The target is a heavy metal-binding domain-containing protein from Acidithiobacillus.

Target sequence: MRSEPVEAQKIPLSTTDSIQESPNTQIITVMNRAYYGECFSRQPDDTLDMLQEKARTLGAKAVIGVRLVPMVDERGIRVMMAYGTVICLED

Starting minibinder: GRNISFYIEFKDGTKERYLFSMGINDDDEPLSKKKIEFIKKFLLKVILDRMGGISEDDIKSYDIEIEN

Folding the sequences together gives this model.
Amino acid sequence: MRSEPVEAQKIPLSTTDSIQESPNTQIITVMNRAYYGECFSRQPDDTLDMLQEKARTLGAKAVIGVRLVPMVDERGIRVMMAYGTVICLED
Amino acid sequence: GRNISFYIEFKDGTKERYLFSMGINDDDEPLSKKKIEFIKKFLLKVILDRMGGISEDDIKSYDIEIEN
Repeated sequence: MRSEPVEAQKIPLSTTDSIQESPNTQIITVMNRAYYGECFSRQPDDTLDMLQEKARTLGAKAVIGVRLVPMVDERGIRVMMAYGTVICLED
Repeated sequence: GRNISFYIEFKDGTKERYLFSMGINDDDEPLSKKKIEFIKKFLLKVILDRMGGISEDDIKSYDIEIEN
């Protein structure tokens, strides 16, 4: 049995493909809209930071299947979307 | 952040609900119809990527409900 300490560390993110589909699986998402004057080269890293923080607030042990998706939103603004599947393990 | 319910009705009459949680770095704007459509399109892509056994051809309709 493996348990991961969560309370003192950033939630691990993985791009692993192994996903169990289920209505009970929770997928978290973030939308990072670029503002005028922002450095776009940091947008991917900033978006992953948002995903980690979202996972932490939900009490996740890890996020797997992490993907980044650059898009243009409804106002024509560059956004970086990210999503992943939350892993919650019993302690 | 926002909780989002994604409802799908399949052509065979089956209905499913998927729960998402979305964080936005500028969360003080009202959710316009255009933004809701943008979010809906994005979440459909996520579902098609992650929920095995779902084909876009099998979908009759879908919609979202965003909780504040």

None of these binders was made or tested in a laboratory; all structures and binding effects are computed predictions.

## Mutant 1: Strand and helix together

What happens when the starting binder takes L19→V and F20→L in its second strand and F42→R in its helix?

Prediction: It scores far below the start, and the model cannot place it reliably on the target. Binder F20 had rested on target I27, and binder F42 on target T29, M71, M81 and Y83. A charge in that largely nonpolar patch is a plausible cause, though the three changes are not separated. The starting design remains the current lead.

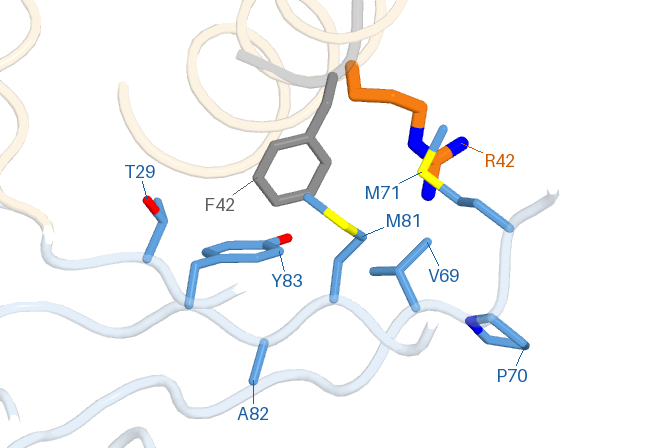
F42→R laid onto the earlier pose, with the old side chain gray, the new one orange, and target residues including T29, M71, M81 and Y83 blue. Each close-up shows one of several predicted models, with close polar atoms joined by dashes; the description keeps to bonds found in a majority of the models.

## Mutant 2: Positions 21, 23 and 35

How does the binder fare with S21→A and G23→L in the strand and K35→R in the helix?

Prediction: It scores above the start and becomes the current lead. Binder L23 keeps glycine's backbone hydrogen bonds to target T29 and M31 while adding a side chain against target M50 and K54. Binder A21 gives up serine's bond to target K54 but gains backbone pairing with target I27. Binder R35 reaches target M31 and forms a salt bridge with target E74, while binder E29 loses its salt bridges. Any of the three changes could contribute.

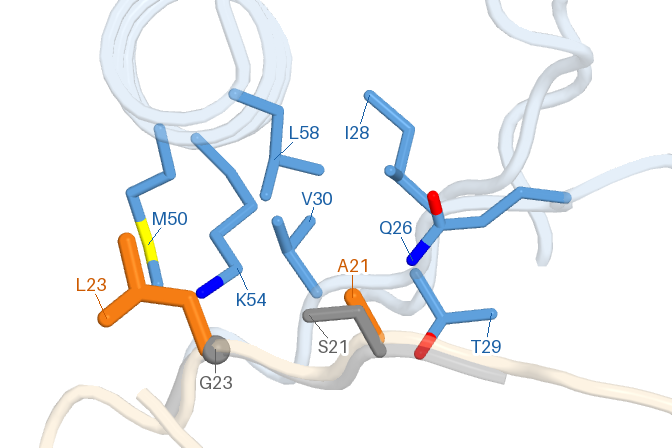
S21→A and G23→L beside target T29, V30, M50 and K54.

## Mutant 3: A ring at 23

Does the strand change L23→Y make a difference on its own?

Prediction: Predicted affinity is about the same, so L23 stays. Tyrosine preserves the backbone bonds and the contact with target K54, trading target M50 for I28 and L58. This surface appears to accommodate either side chain.

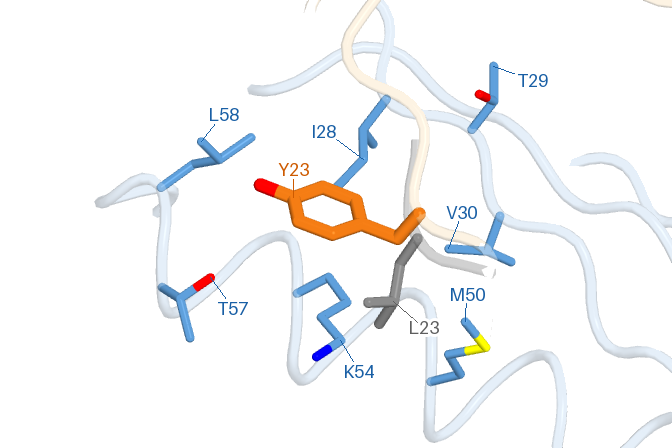
L23→Y among target I28, M50, K54 and L58.

## Mutant 4: Proline and glycine

What follows from L23→P in the strand, N25→G in the loop after it, and R35→K in the helix?

Prediction: Predicted affinity falls sharply. Binder positions 21, 23 and 25 all lose their backbone bonds to the target strand, although binder K35 still pairs with target E74. Proline has no backbone NH to donate, and glycine adds flexibility, so together they may undo the strand pairing.

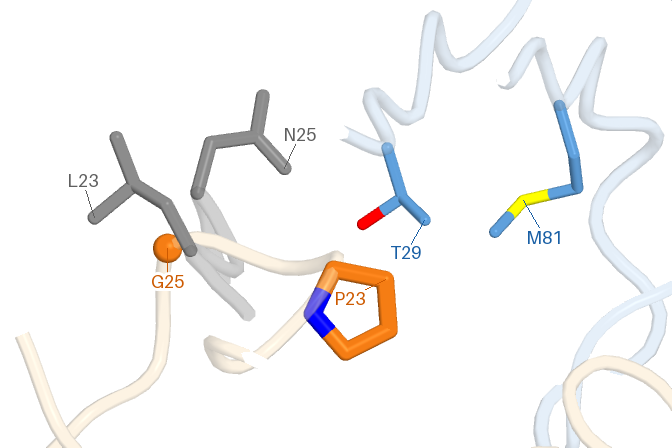
L23→P and N25→G with target T29 and M81, the old binder laid onto the new pose.

## Mutant 5: Four scattered sites

Where do R2→N and F20→L in the strands, N25→M in the loop and D49→S in the helix leave the binder?

Prediction: It lands far below the current lead. Binder N25 had hydrogen-bonded to target M31, N32 and R33, whereas methionine only grazes target M31 and M50. Binder L20 still meets target I27, binder S49 still bonds to target Y83, and position 2 stays off the interface. The lost polar network is therefore the likeliest explanation.

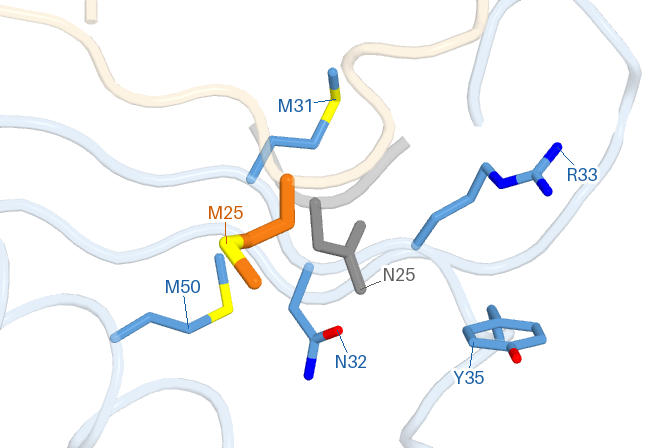
N25→M near target M31, N32, R33 and M50.

## Mutant 6: Along the helix

What if the helix takes F42→M, V46→L and R50→H together?

Prediction: There is a large fall in predicted affinity. Binder M42 lacks the ring's contacts with target T29 and Y83, and binder L46 loses target I27. Binder H50 bonds to target Y83, but arginine's bonds to target T85 and the G65 backbone disappear. The helix seems to fit less well at several points.

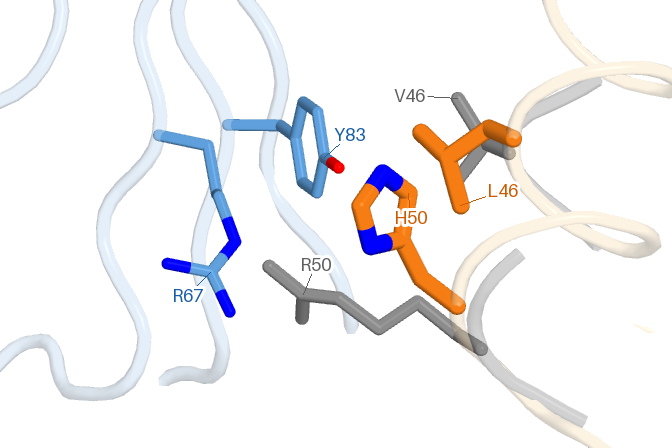
R50→H and V46→L with target R67 and Y83, the old binder laid onto the new pose.

## Mutant 7: Amide to acid

How does the loop respond to N25→D alone?

Prediction: The mutant scores below the current lead. Aspartate keeps the backbone bond to target M31 and finds target Y35, but loses the bonds to target N32 and the R33 backbone. Asparagine's side chain can donate a hydrogen bond to a backbone carbonyl and aspartate's cannot, which suggests that a donor matters here.

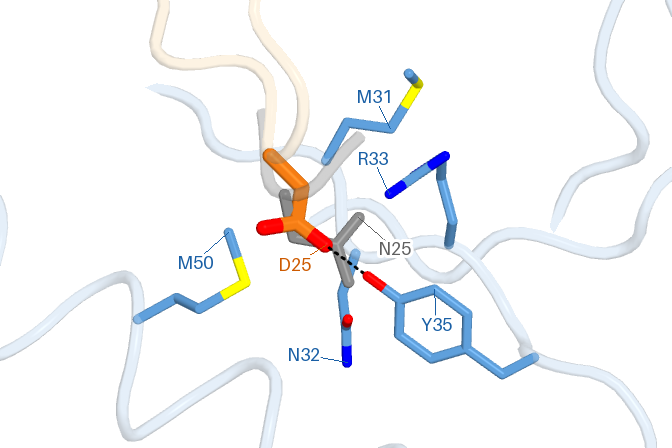
N25→D beside target M31, N32, R33 and Y35.

## Mutant 8: Size and charge

What is the net effect of L23→G in the strand, N25→S in the loop and R35→E in the helix?

Prediction: It scores about level with the current lead, which is kept. Binder G23 loses side-chain contact with target M50 and K54 but retains its backbone pairing. Binder S25, also a donor, preserves a bond to the target R33 backbone. Binder E35 forms a salt bridge with target R33 in place of E74. Gains and losses may cancel.

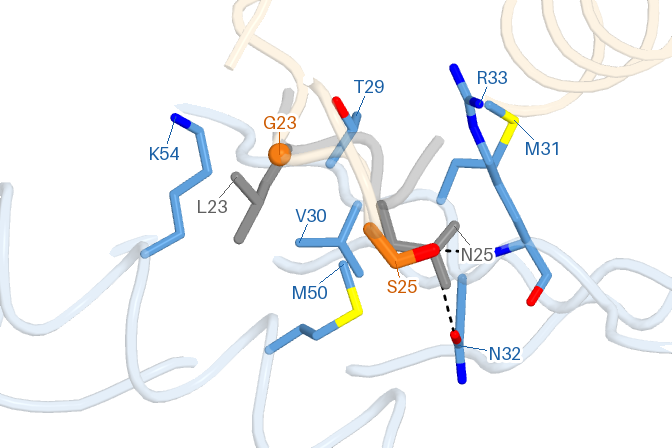
N25→S and L23→G with target M31, R33, M50 and K54.

## Mutant 9: Neighboring glutamates

What comes of combining M22→F in the strand with K34→E and R35→E in the helix?

Prediction: Predicted affinity falls. Binder F22 adds contacts with target M31 and M81, and binder E35 again pairs with target R33. However, position 35 loses target M31 and E74, and binder E34 puts an acid against that same E74. Since E35 appeared in a level mutant, repulsion at 34 is a reasonable suspect, though the new ring cannot be excluded.

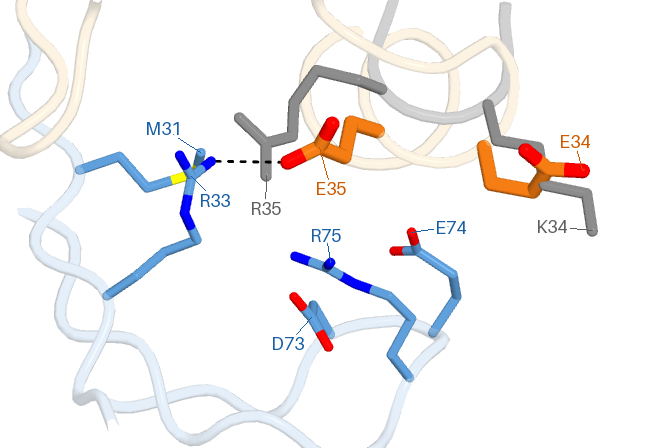
R35→E and K34→E near target R33, D73, E74 and R75.

## Mutant 10: Branched side chains

How do E16→V and L23→I in the strand work out alongside F42→V in the helix?

Prediction: The result is far below the current lead. Position 16 had little contact to lose, and binder I23 keeps its backbone bonds while exchanging target M50 for V30. Binder V42 touches target M31 and M81 but no longer reaches T29, M71 or Y83. Valine may be too small to fill that patch.

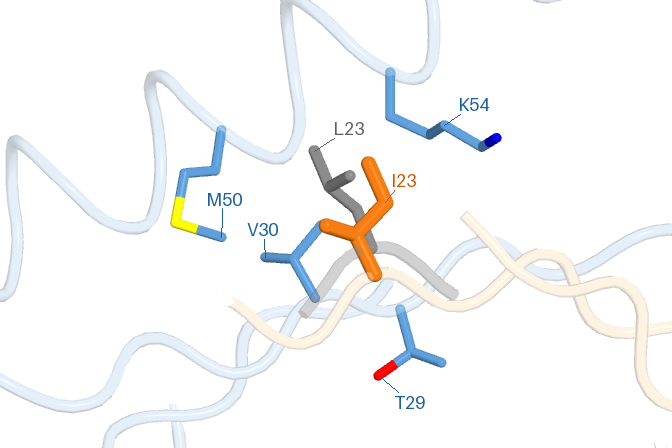
L23→I among target T29, V30, M50 and K54.

## Mutant 11: Methionine at 24

Does I24→M, at the end of the strand, alter the outcome?

Prediction: Predicted affinity rises, making this the current lead. Both side chains lie against target M31. Nearby, the backbone of binder N25 gains a hydrogen bond to target Y35, while binder M22 eases away from target T29. Unbranched methionine may let the loop settle better, but the contacts at 24 do not themselves explain the gain.

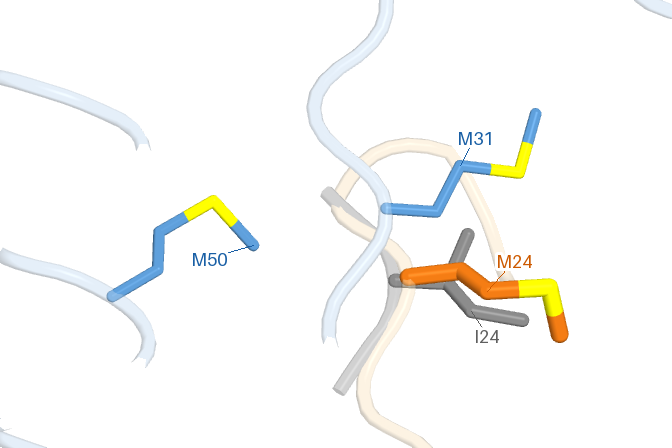
I24→M beside target M31 and M50.

## Mutant 12: Exchanging two arginines

What happens with F20→H in the strand plus R35→Y, R50→L and M51→H in the helix?

Prediction: This combination scores far below the current lead. Binder Y35 hydrogen-bonds to target R33 but forfeits salt bridges with target D73 and E74. Binder L50 stays against target I27 and Y83, without arginine's bonds to target G65 and T85. Binder H20 offers target I27 a more polar ring, and position 51 remains peripheral. Several losses probably add up.

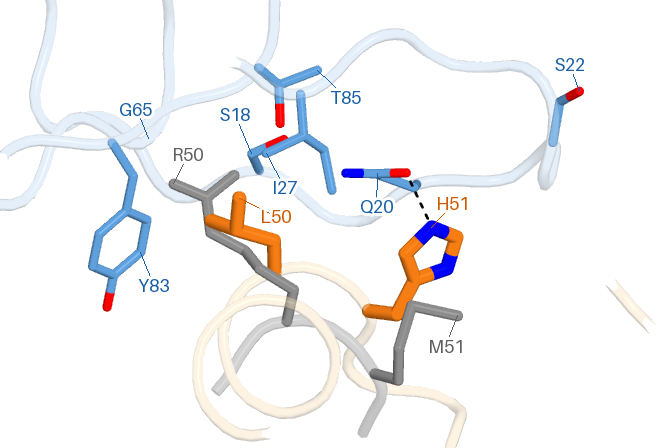
R50→L and M51→H with target S22, I27, G65, Y83 and T85.

## Mutant 13: Relocating a ring

How does a helix carrying R35→K, F42→M and R50→Y compare?

Prediction: Predicted affinity falls steeply. Binder Y50 bonds to the target backbone at I64, G65 and T85, so it is hardly short of contacts. But binder K35 loses the salt bridges and sits near positively charged target R33, while binder M42 again misses target T29 and Y83. New hydrogen bonds at one site need not offset losses elsewhere.

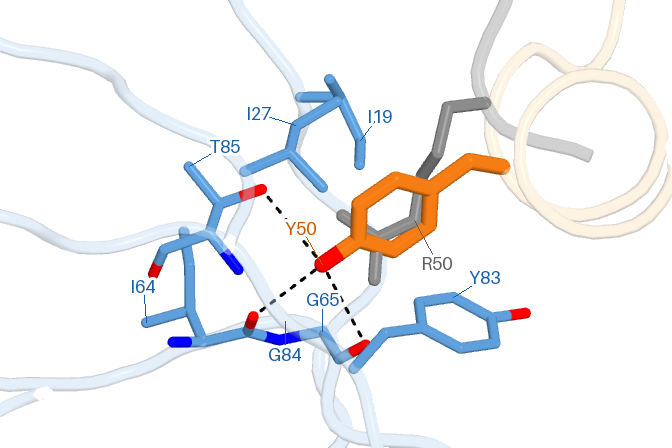
R50→Y among target I27, I64, G65, Y83 and T85.

## Mutant 14: Two aromatics and an acid

What do M22→F in the strand and F42→W and R50→E in the helix do together?

Prediction: Predicted affinity holds roughly steady, and the current lead stays. Binder W42 hydrogen-bonds to target T29 and extends to V69, while binder F22 spreads over target T29, V30, M31 and M81. Binder E50 loses the bonds to target G65 and T85. Broader aromatic packing may balance that loss.

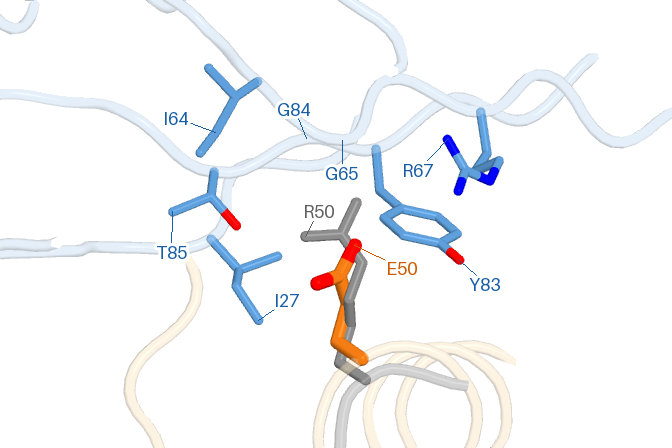
R50→E near target I27, G65, R67, Y83 and T85.

## Mutant 15: The helix and the following loop

What about F42→W in the helix with the loop changes G53→N, I54→V and I59→V?

Prediction: It scores above the current lead and replaces it, carrying all four changes forward. Tryptophan retains target M71, M81 and Y83, adds V69, and hydrogen-bonds to T29. Its large ring and NH suit a nonpolar patch with a hydroxyl at the edge. The loop residues make no lasting target contact, so W42 is the likely contributor, although they could act through the binder's fold.

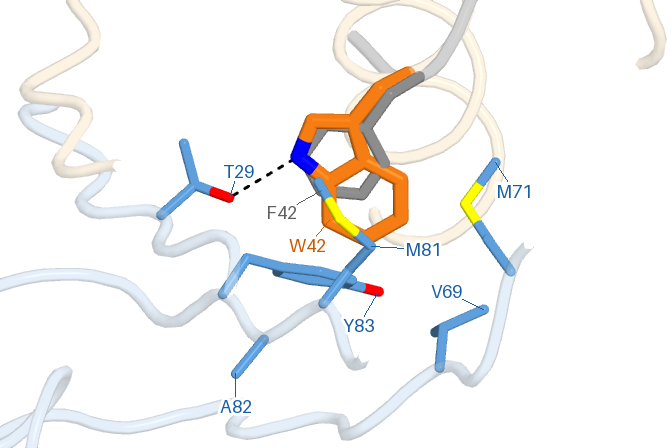
F42→W among target T29, V69, M71, M81 and Y83.

## Mutant 16: Three charged sites

How does the binder respond to R17→W in the strand, D26→K in the loop and R50→Q in the helix?

Prediction: It drops far below the current lead. Binder W17 loses the hydrogen bond to target N24. Binder D26 had touched target R33 and formed a salt bridge with R75; lysine does neither, perhaps repelled by those arginines. Binder Q50 keeps target Y83 and T85 but loses I27. The cost cannot be assigned to one change.

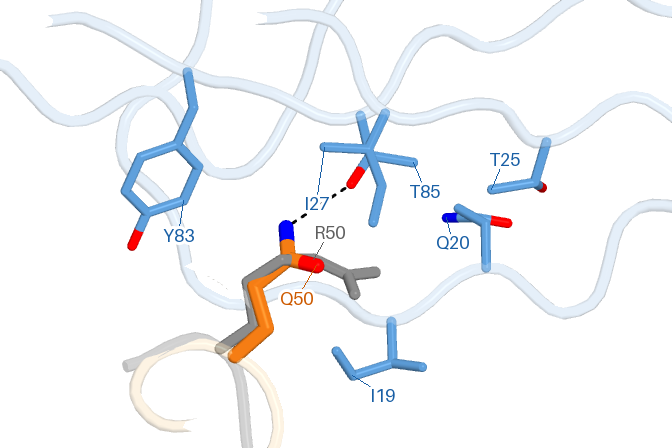
R50→Q with target I27, Y83 and T85.

## Mutant 17: Asparagine at 46

What does the single helix change V46→N do?

Prediction: Predicted affinity falls greatly, and no dependable bound arrangement emerges. Binder V46 had rested against target Y83. Asparagine probably brings an unsatisfied polar group into that nonpolar contact, and it may also weaken the helix.

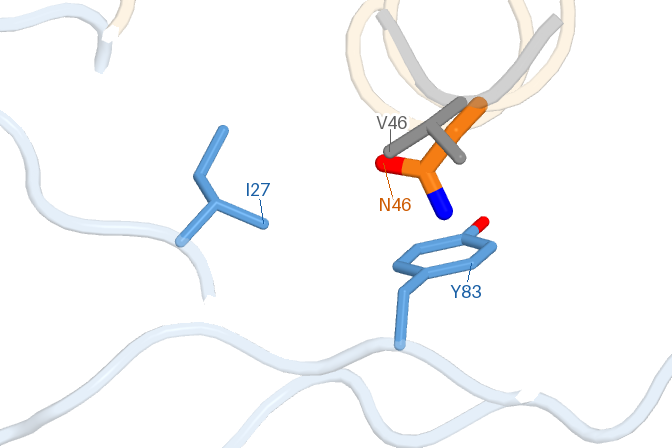
V46→N laid onto the earlier pose, beside target I27 and Y83.

## The resulting design

The best design overall is mutant 15, which scores far above the start and has a confidently predicted interface. It carries S21→A, G23→L, I24→M, K35→R, F42→W, G53→N, I54→V and I59→V.

Final sequence: GRNISFYIEFKDGTKERYLFAMLMNDDDEPLSKKRIEFIKKWLLKVILDRMGNVSEDDVKSYDIEIEN

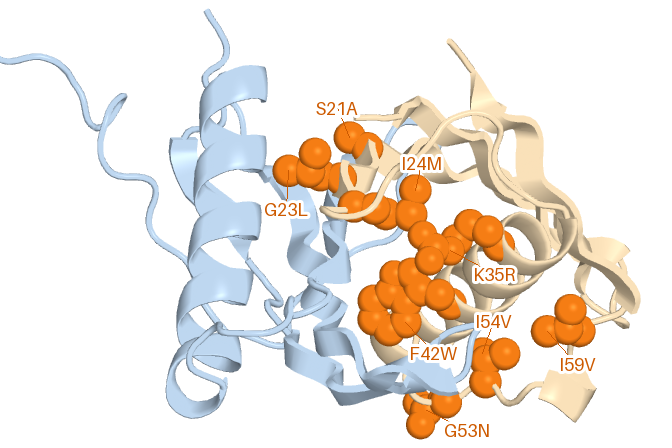
The whole final complex, with the target pale blue, the binder pale orange and side chains that differ from the start as orange spheres.

## What this target wants

The predictions favor a binder strand whose backbone, at positions 19, 21, 23 and on into 25, pairs with target I27, T29 and M31. Leucine and tyrosine serve about equally at binder 23, and methionine is preferred to isoleucine at 24. Position 25 appears to need a small hydrogen-bond donor, asparagine or possibly serine, for the target R33 backbone.

On the helix, they favor nonpolar coverage of the target's sheet: binder F38 (never varied), an aromatic at 42, probably best as tryptophan, and valine at 46. Around this core, binder R35 pairs with target D73 and E74, binder D26 with target R75, and binder R50 bonds to target T85. Neither binder arginine looks indispensable, since each became glutamate in a mutant that held level.

The clearest changes to avoid, each predicted to cost affinity alone, are N25→D and V46→N. Combined changes also argue against proline in the pairing strand, a nonaromatic residue at 42, lysine at 26, and acids at both 34 and 35.